Interviewer: What is the target?

Designer: A tetratricopeptide repeat protein from Rheinheimera, possibly just one domain of it.

Interviewer: The target's sequence is MDTIEQWKHLIRHANSAFAHEHFQLAAALYQQAALLLAEAWPDYQQQIQAADSHHGQDSITLLIICFSISIQNLAETYARQQRWRRCLSTLNRSLTQVQQLQQTIPSAHPANVALLRESCNLRRELCRLSQLSAQPTPSSSGATMLPASPSVH

The starting binder, an 89-residue miniprotein, is SLSDVVDLFLKIEKAQEEYRGNPKALREYVAELFDELLESAFSSDDDDDDDDFFGDSKYQVRQALREMYEYLREEGSSLAPIFDDYYPA

Where is the site?

Designer: On a largely helical surface spanning the target's His9 to Gln32 and Tyr78 to Arg93. All structures and outcomes here are computed, and none is confirmed by experiment. Each step alters the template, the best binder so far.

Interviewer: What about the binder substitutions Phe54Met and Gln60Asp? The backbone of loop residue Phe54 hydrogen-bonds to the target's Arg86, and Gln60, in helix 3, rests on its Gln24.

Designer: The pair ranks better and becomes the template. Asp60 adds salt bridges to the target's Arg83 and Arg86, Met54 meets Arg93, and the binder's Gly55 takes over the backbone bond. Charge pairing plausibly helps, though neither substitution is isolated.

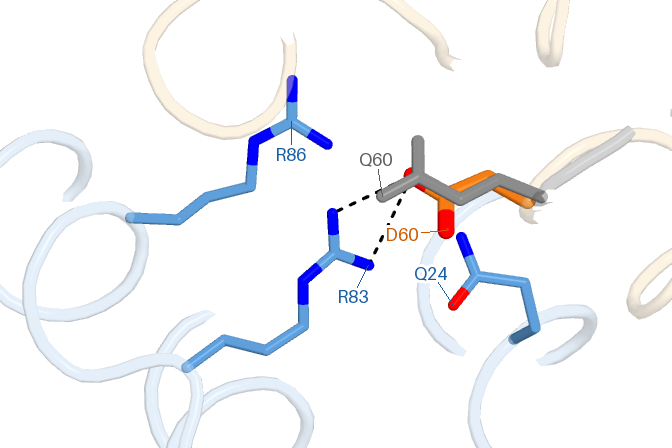
Gln60Asp beside the target's Gln24, Arg83 and Arg86, with the old side chain gray, the new orange and target residues blue. Throughout, dashed lines are the polar contacts of just the one model drawn; the text follows the consensus of the predictions, so the two can differ.

Interviewer: And Leu2Phe with Ala64Trp? Leu2, in helix 1, touches the target's Ala28, and Ala64, in helix 3, its Gln24.

Designer: This is expected to be a far weaker binder. No reliable pose emerges; perhaps one or both rings lack room.

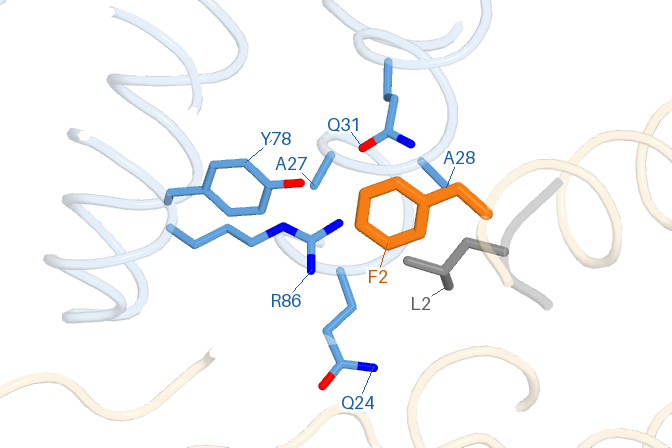
Leu2Phe with the target's Gln24, Ala27, Ala28 and Gln31.

Interviewer: Glu67Thr and Tyr86Ser? Glu67, in helix 3, lies against the target's His22 and Gln24 and hydrogen-bonds to the backbone of Phe23, Gln24 and Leu25. The binder's Tyr86, in helix 4, has no stable partner.

Designer: They rank lower. Of those backbone bonds, Thr67 keeps only Leu25's, and the binder shifts, taking Asp60 and Ala64 off Gln24. Threonine may be a poor stand-in for the carboxylate.

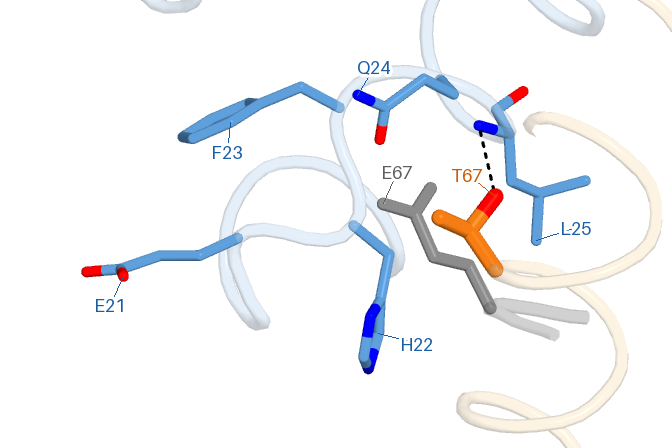
Glu67Thr with the target's His22, Phe23, Gln24 and Leu25.

Interviewer: Val6Ala with Pro88Asn? Val6, in helix 1, sits against the target's Ala28, Leu29 and Gln32; loop residue Pro88 makes no lasting contact.

Designer: The change is predicted to be neutral, so the template stays. Ala6 loses Ala28 but keeps the others, and a new hydrogen bond from the binder's Ser3 to Gln32 may compensate.

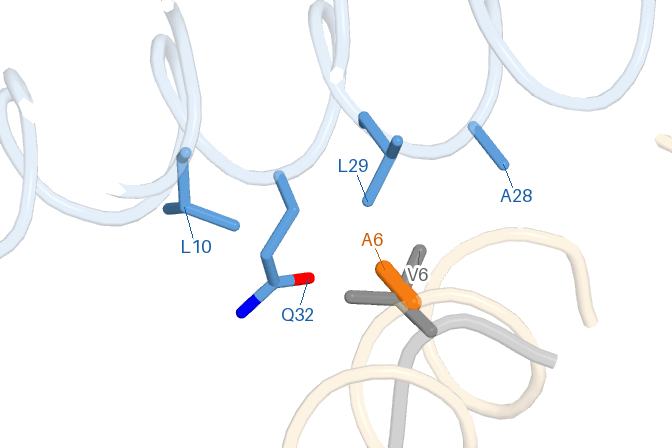
Val6Ala with the target's Ala28, Leu29 and Gln32.

Interviewer: Glu13Thr and Asp60Ser? Glu13, in helix 1, hydrogen-bonds to the target's His9 and His13, while Asp60 touches Gln24 and pairs with the arginines.

Designer: Together they are expected to reduce affinity. Thr13 bonds only to His9, and Ser60 merely grazes Gln24, without salt bridges. Losing either acid could be responsible.

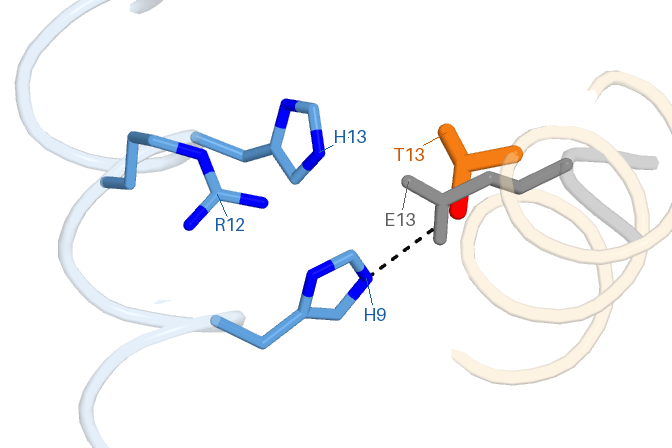
Glu13Thr with the target's His9, Arg12 and His13.

Interviewer: Ala64Asn plus Glu70Ser? These helix 3 residues touch the target's Gln24 and His22, respectively.

Designer: The variant ranks far worse and has no dependable pose. Crowding at 64 is possible, but so is the loss of Glu70's contact.

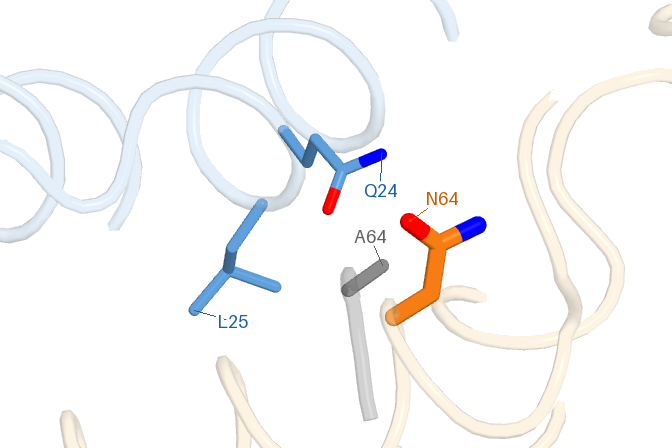
Ala64Asn with the target's Gln24 and Leu25.

Interviewer: Leu2Ala with Asp56Trp? Leu2 meets the target's Ala28, and loop residue Asp56 has no regular partner.

Designer: This is expected to be a stronger binder, and both substitutions carry forward. Ala2 still touches Ala28, while Trp56 covers the target's Gln24, Ala27 and Ala28 and hydrogen-bonds to Tyr78. The newly buried surface may outweigh Asp60's lost bridge to Arg86.

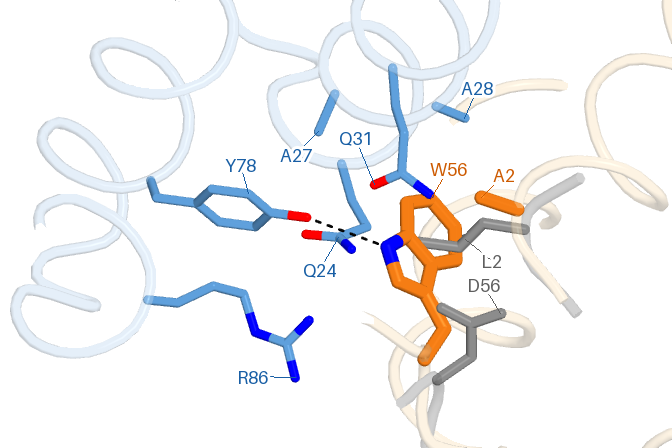
Asp56Trp and Leu2Ala with the target's Gln24, Ala27, Ala28 and Tyr78.

Interviewer: Asp60Gln and Glu67Trp? Asp60 now pairs with the target's Arg83, and Glu67 holds the backbone from Phe23 to Leu25.

Designer: They are predicted to be strongly deleterious, leaving the binder's placement uncertain. Both charges go, and an indole probably cannot accept hydrogen bonds from that backbone as a carboxylate does.

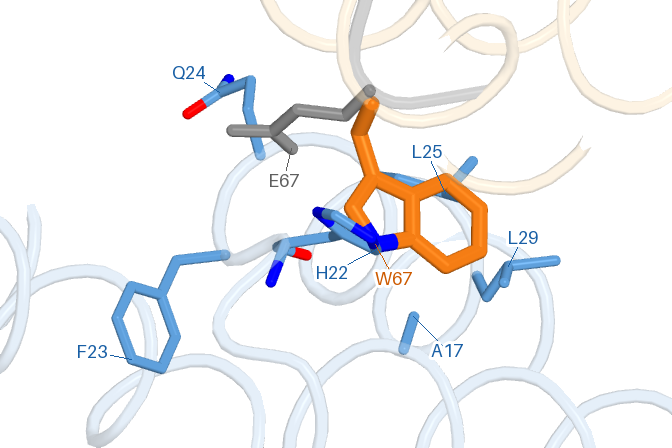
Glu67Trp, overlaid on the template's pose, with the target's His22, Phe23, Gln24 and Leu25.

Interviewer: Ala64Met with Glu67Asn? Both original residues lie against the target's Gln24, Glu67 with its backbone bonds.

Designer: This ranks far lower. Asn67 keeps those bonds, so their loss isn't the explanation. Met64 reaches the target's Ala28, and Trp56 trades Gln24 and Tyr78 for Gln31. Methionine may displace the tryptophan, or the charge at 67 may matter.

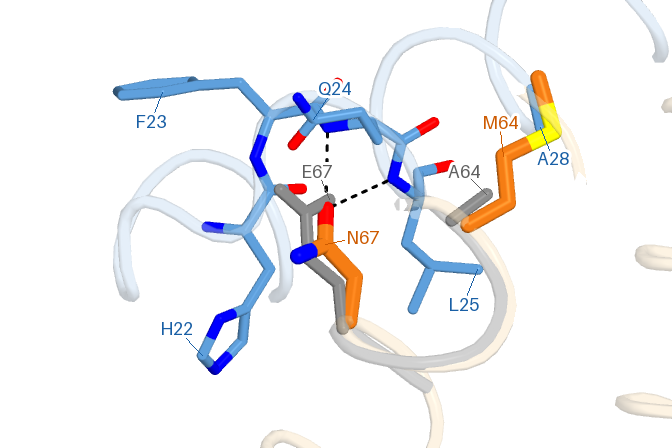
Glu67Asn and Ala64Met with the target's His22 to Leu25 and Ala28.

Interviewer: Phe9Leu and Phe83Leu? Phe9, in helix 1, leans on the target's His13; the binder's Phe83, in helix 4, has no steady contact.

Designer: The pair is expected to enhance affinity and joins the template. Leu9 keeps His13, and Leu83 still has no partner. Asp60 regains the target's Arg86, and the binder's Glu74 settles against His22, so the helices may seat better.

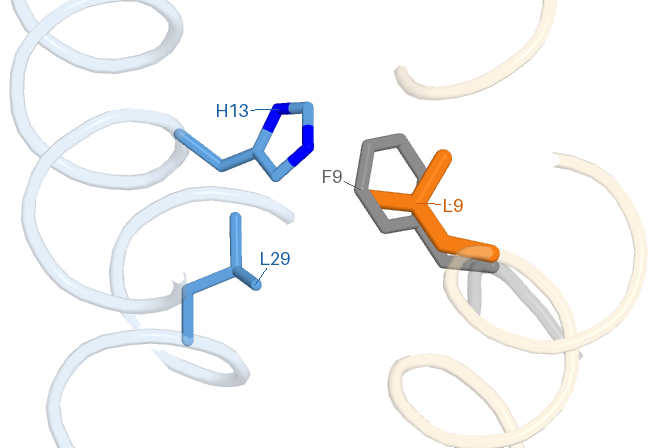
Phe9Leu with the target's His13 and Leu29.

Interviewer: Met54Phe with Gln63Glu? Met54 now lies against the target's Arg86 and bonds to it through its backbone. Gln63, in helix 3, touches Gln24.

Designer: That ranks worse. Glu63 keeps Gln24, but Phe54 leaves Arg86 for Arg93, which may be the cost.

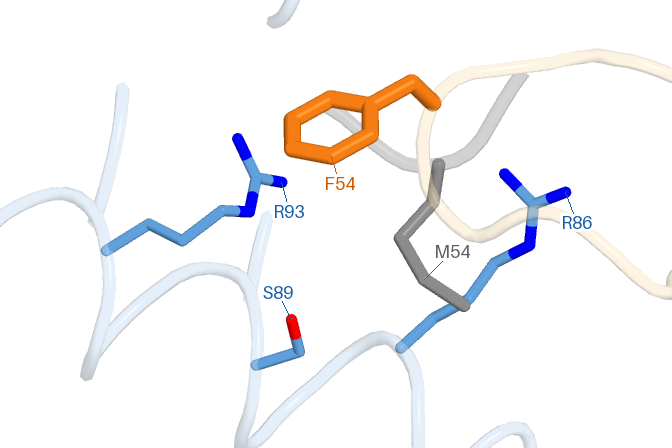
Met54Phe with the target's Arg86, Ser89 and Arg93.

Interviewer: And Met54Phe, from that same position on Arg86, with Asp7Gln? Asp7, in helix 1, has no consistent contact.

Designer: A weaker binder is expected. Gln7 gains no partner, Phe54 moves to the target's Thr90, and Asp60's bridge to Arg86 disappears. Flexible methionine may fit that arginine better than a rigid ring.

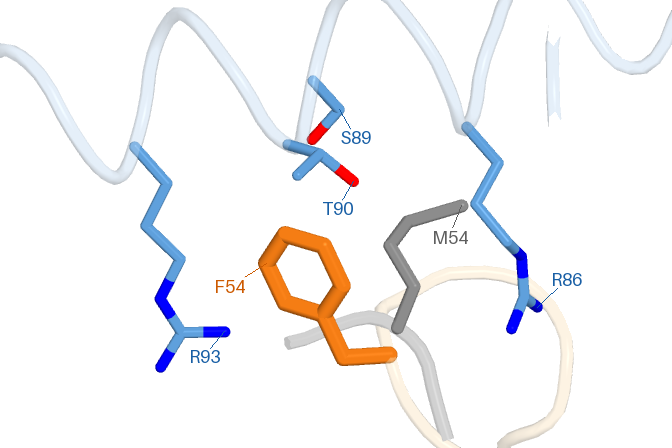
Met54Phe with the target's Arg86, Ser89, Thr90 and Arg93.

Interviewer: Glu13Asp alongside Met54Phe? Glu13 bonds to the target's His9 and His13, and Met54 holds Arg86.

Designer: The combination is predicted to be highly deleterious. Asp13 retains both histidines, while Phe54 only brushes Gln31 and Arg86. A looser loop may contribute, but the contacts don't explain so large a drop.

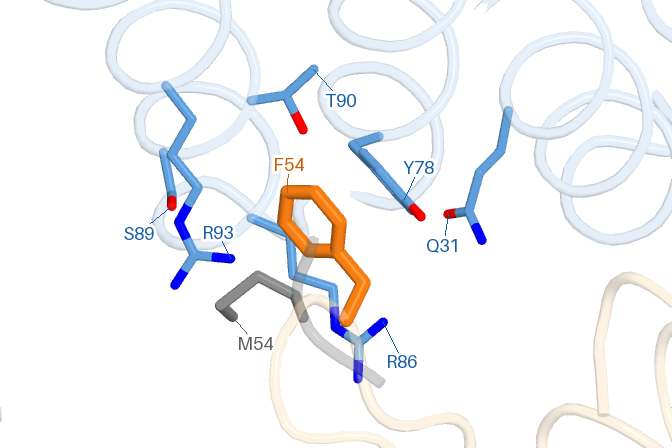
Met54Phe with the target's Gln31, Tyr78, Arg86 and Arg93.

Interviewer: Val6Met and Glu67Asp? Val6 contacts the target's Ala28, Leu29 and Gln32, and Glu67 the stretch from His22 to Leu25.

Designer: They are expected to reduce affinity. Met6 swaps Ala28 for the target's Leu10. Asp67 keeps its charge but loses the Phe23 bond and the packing on Gln24, suggesting that reach counts too.

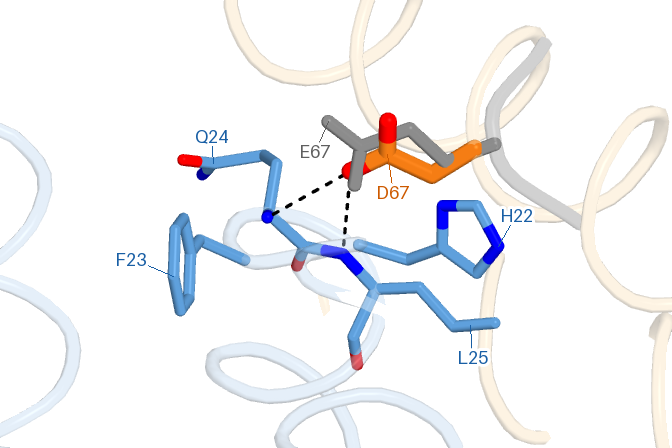
Glu67Asp with the target's His22, Phe23, Gln24 and Leu25.

Interviewer: Val5Thr with Asp50Gln? Val5, in helix 1, just skims the target's Leu25, and loop residue Asp50 has no fixed partner.

Designer: The variant ranks lower. Their own contacts are unchanged, but the binder's Trp56 loses the target's Ala27, and its Met68 loses Leu25. Any effect seems indirect.

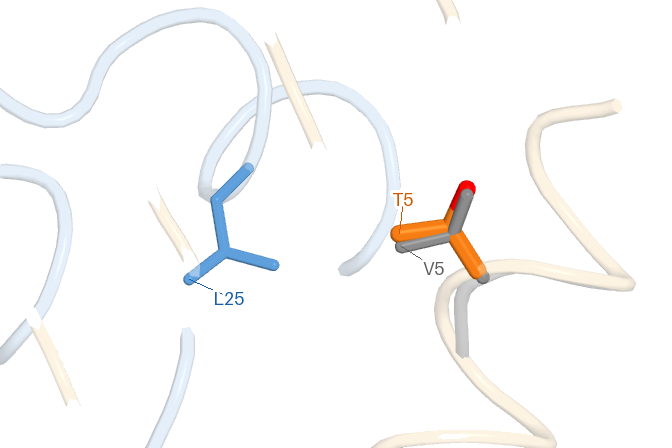
Val5Thr with the target's Leu25.

Interviewer: Which design comes out best?

Designer: The one carrying Leu2Ala, Phe9Leu, Phe54Met, Asp56Trp, Gln60Asp and Phe83Leu. It ranks far higher than the start, with a confidently predicted interface: SASDVVDLLLKIEKAQEEYRGNPKALREYVAELFDELLESAFSSDDDDDDDDFMGWSKYDVRQALREMYEYLREEGSSLAPILDDYYPA

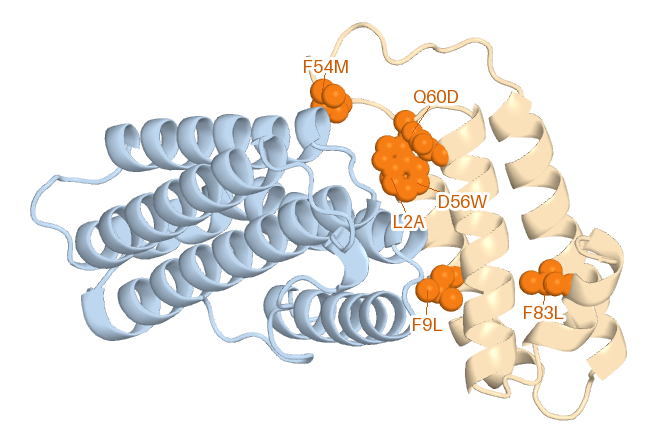
The final complex, target pale blue and binder pale orange, with side chains that differ from the start as orange spheres.

Interviewer: What does this target want from a binder?

Designer: The predictions favor acids at binder positions 13, 60 and 67: glutamate for the target's His9 and His13, aspartate for Arg83 and Arg86, and glutamate for the Phe23 to Leu25 backbone. In the loop, they favor tryptophan at 56, over Gln24, Ala27 and Ala28, and methionine at 54, against Arg86. Modest nonpolar side chains suit binder positions 2, 6 and 9, and alanine suits 64. The binder's Tyr71 and Glu74, never varied, hydrogen-bond to His13 and His22, respectively.

The predictions argue against enlarging 64, shortening or neutralizing the three acids, and returning phenylalanine to 54. Since substitutions always come in pairs, each single-position preference remains an inference.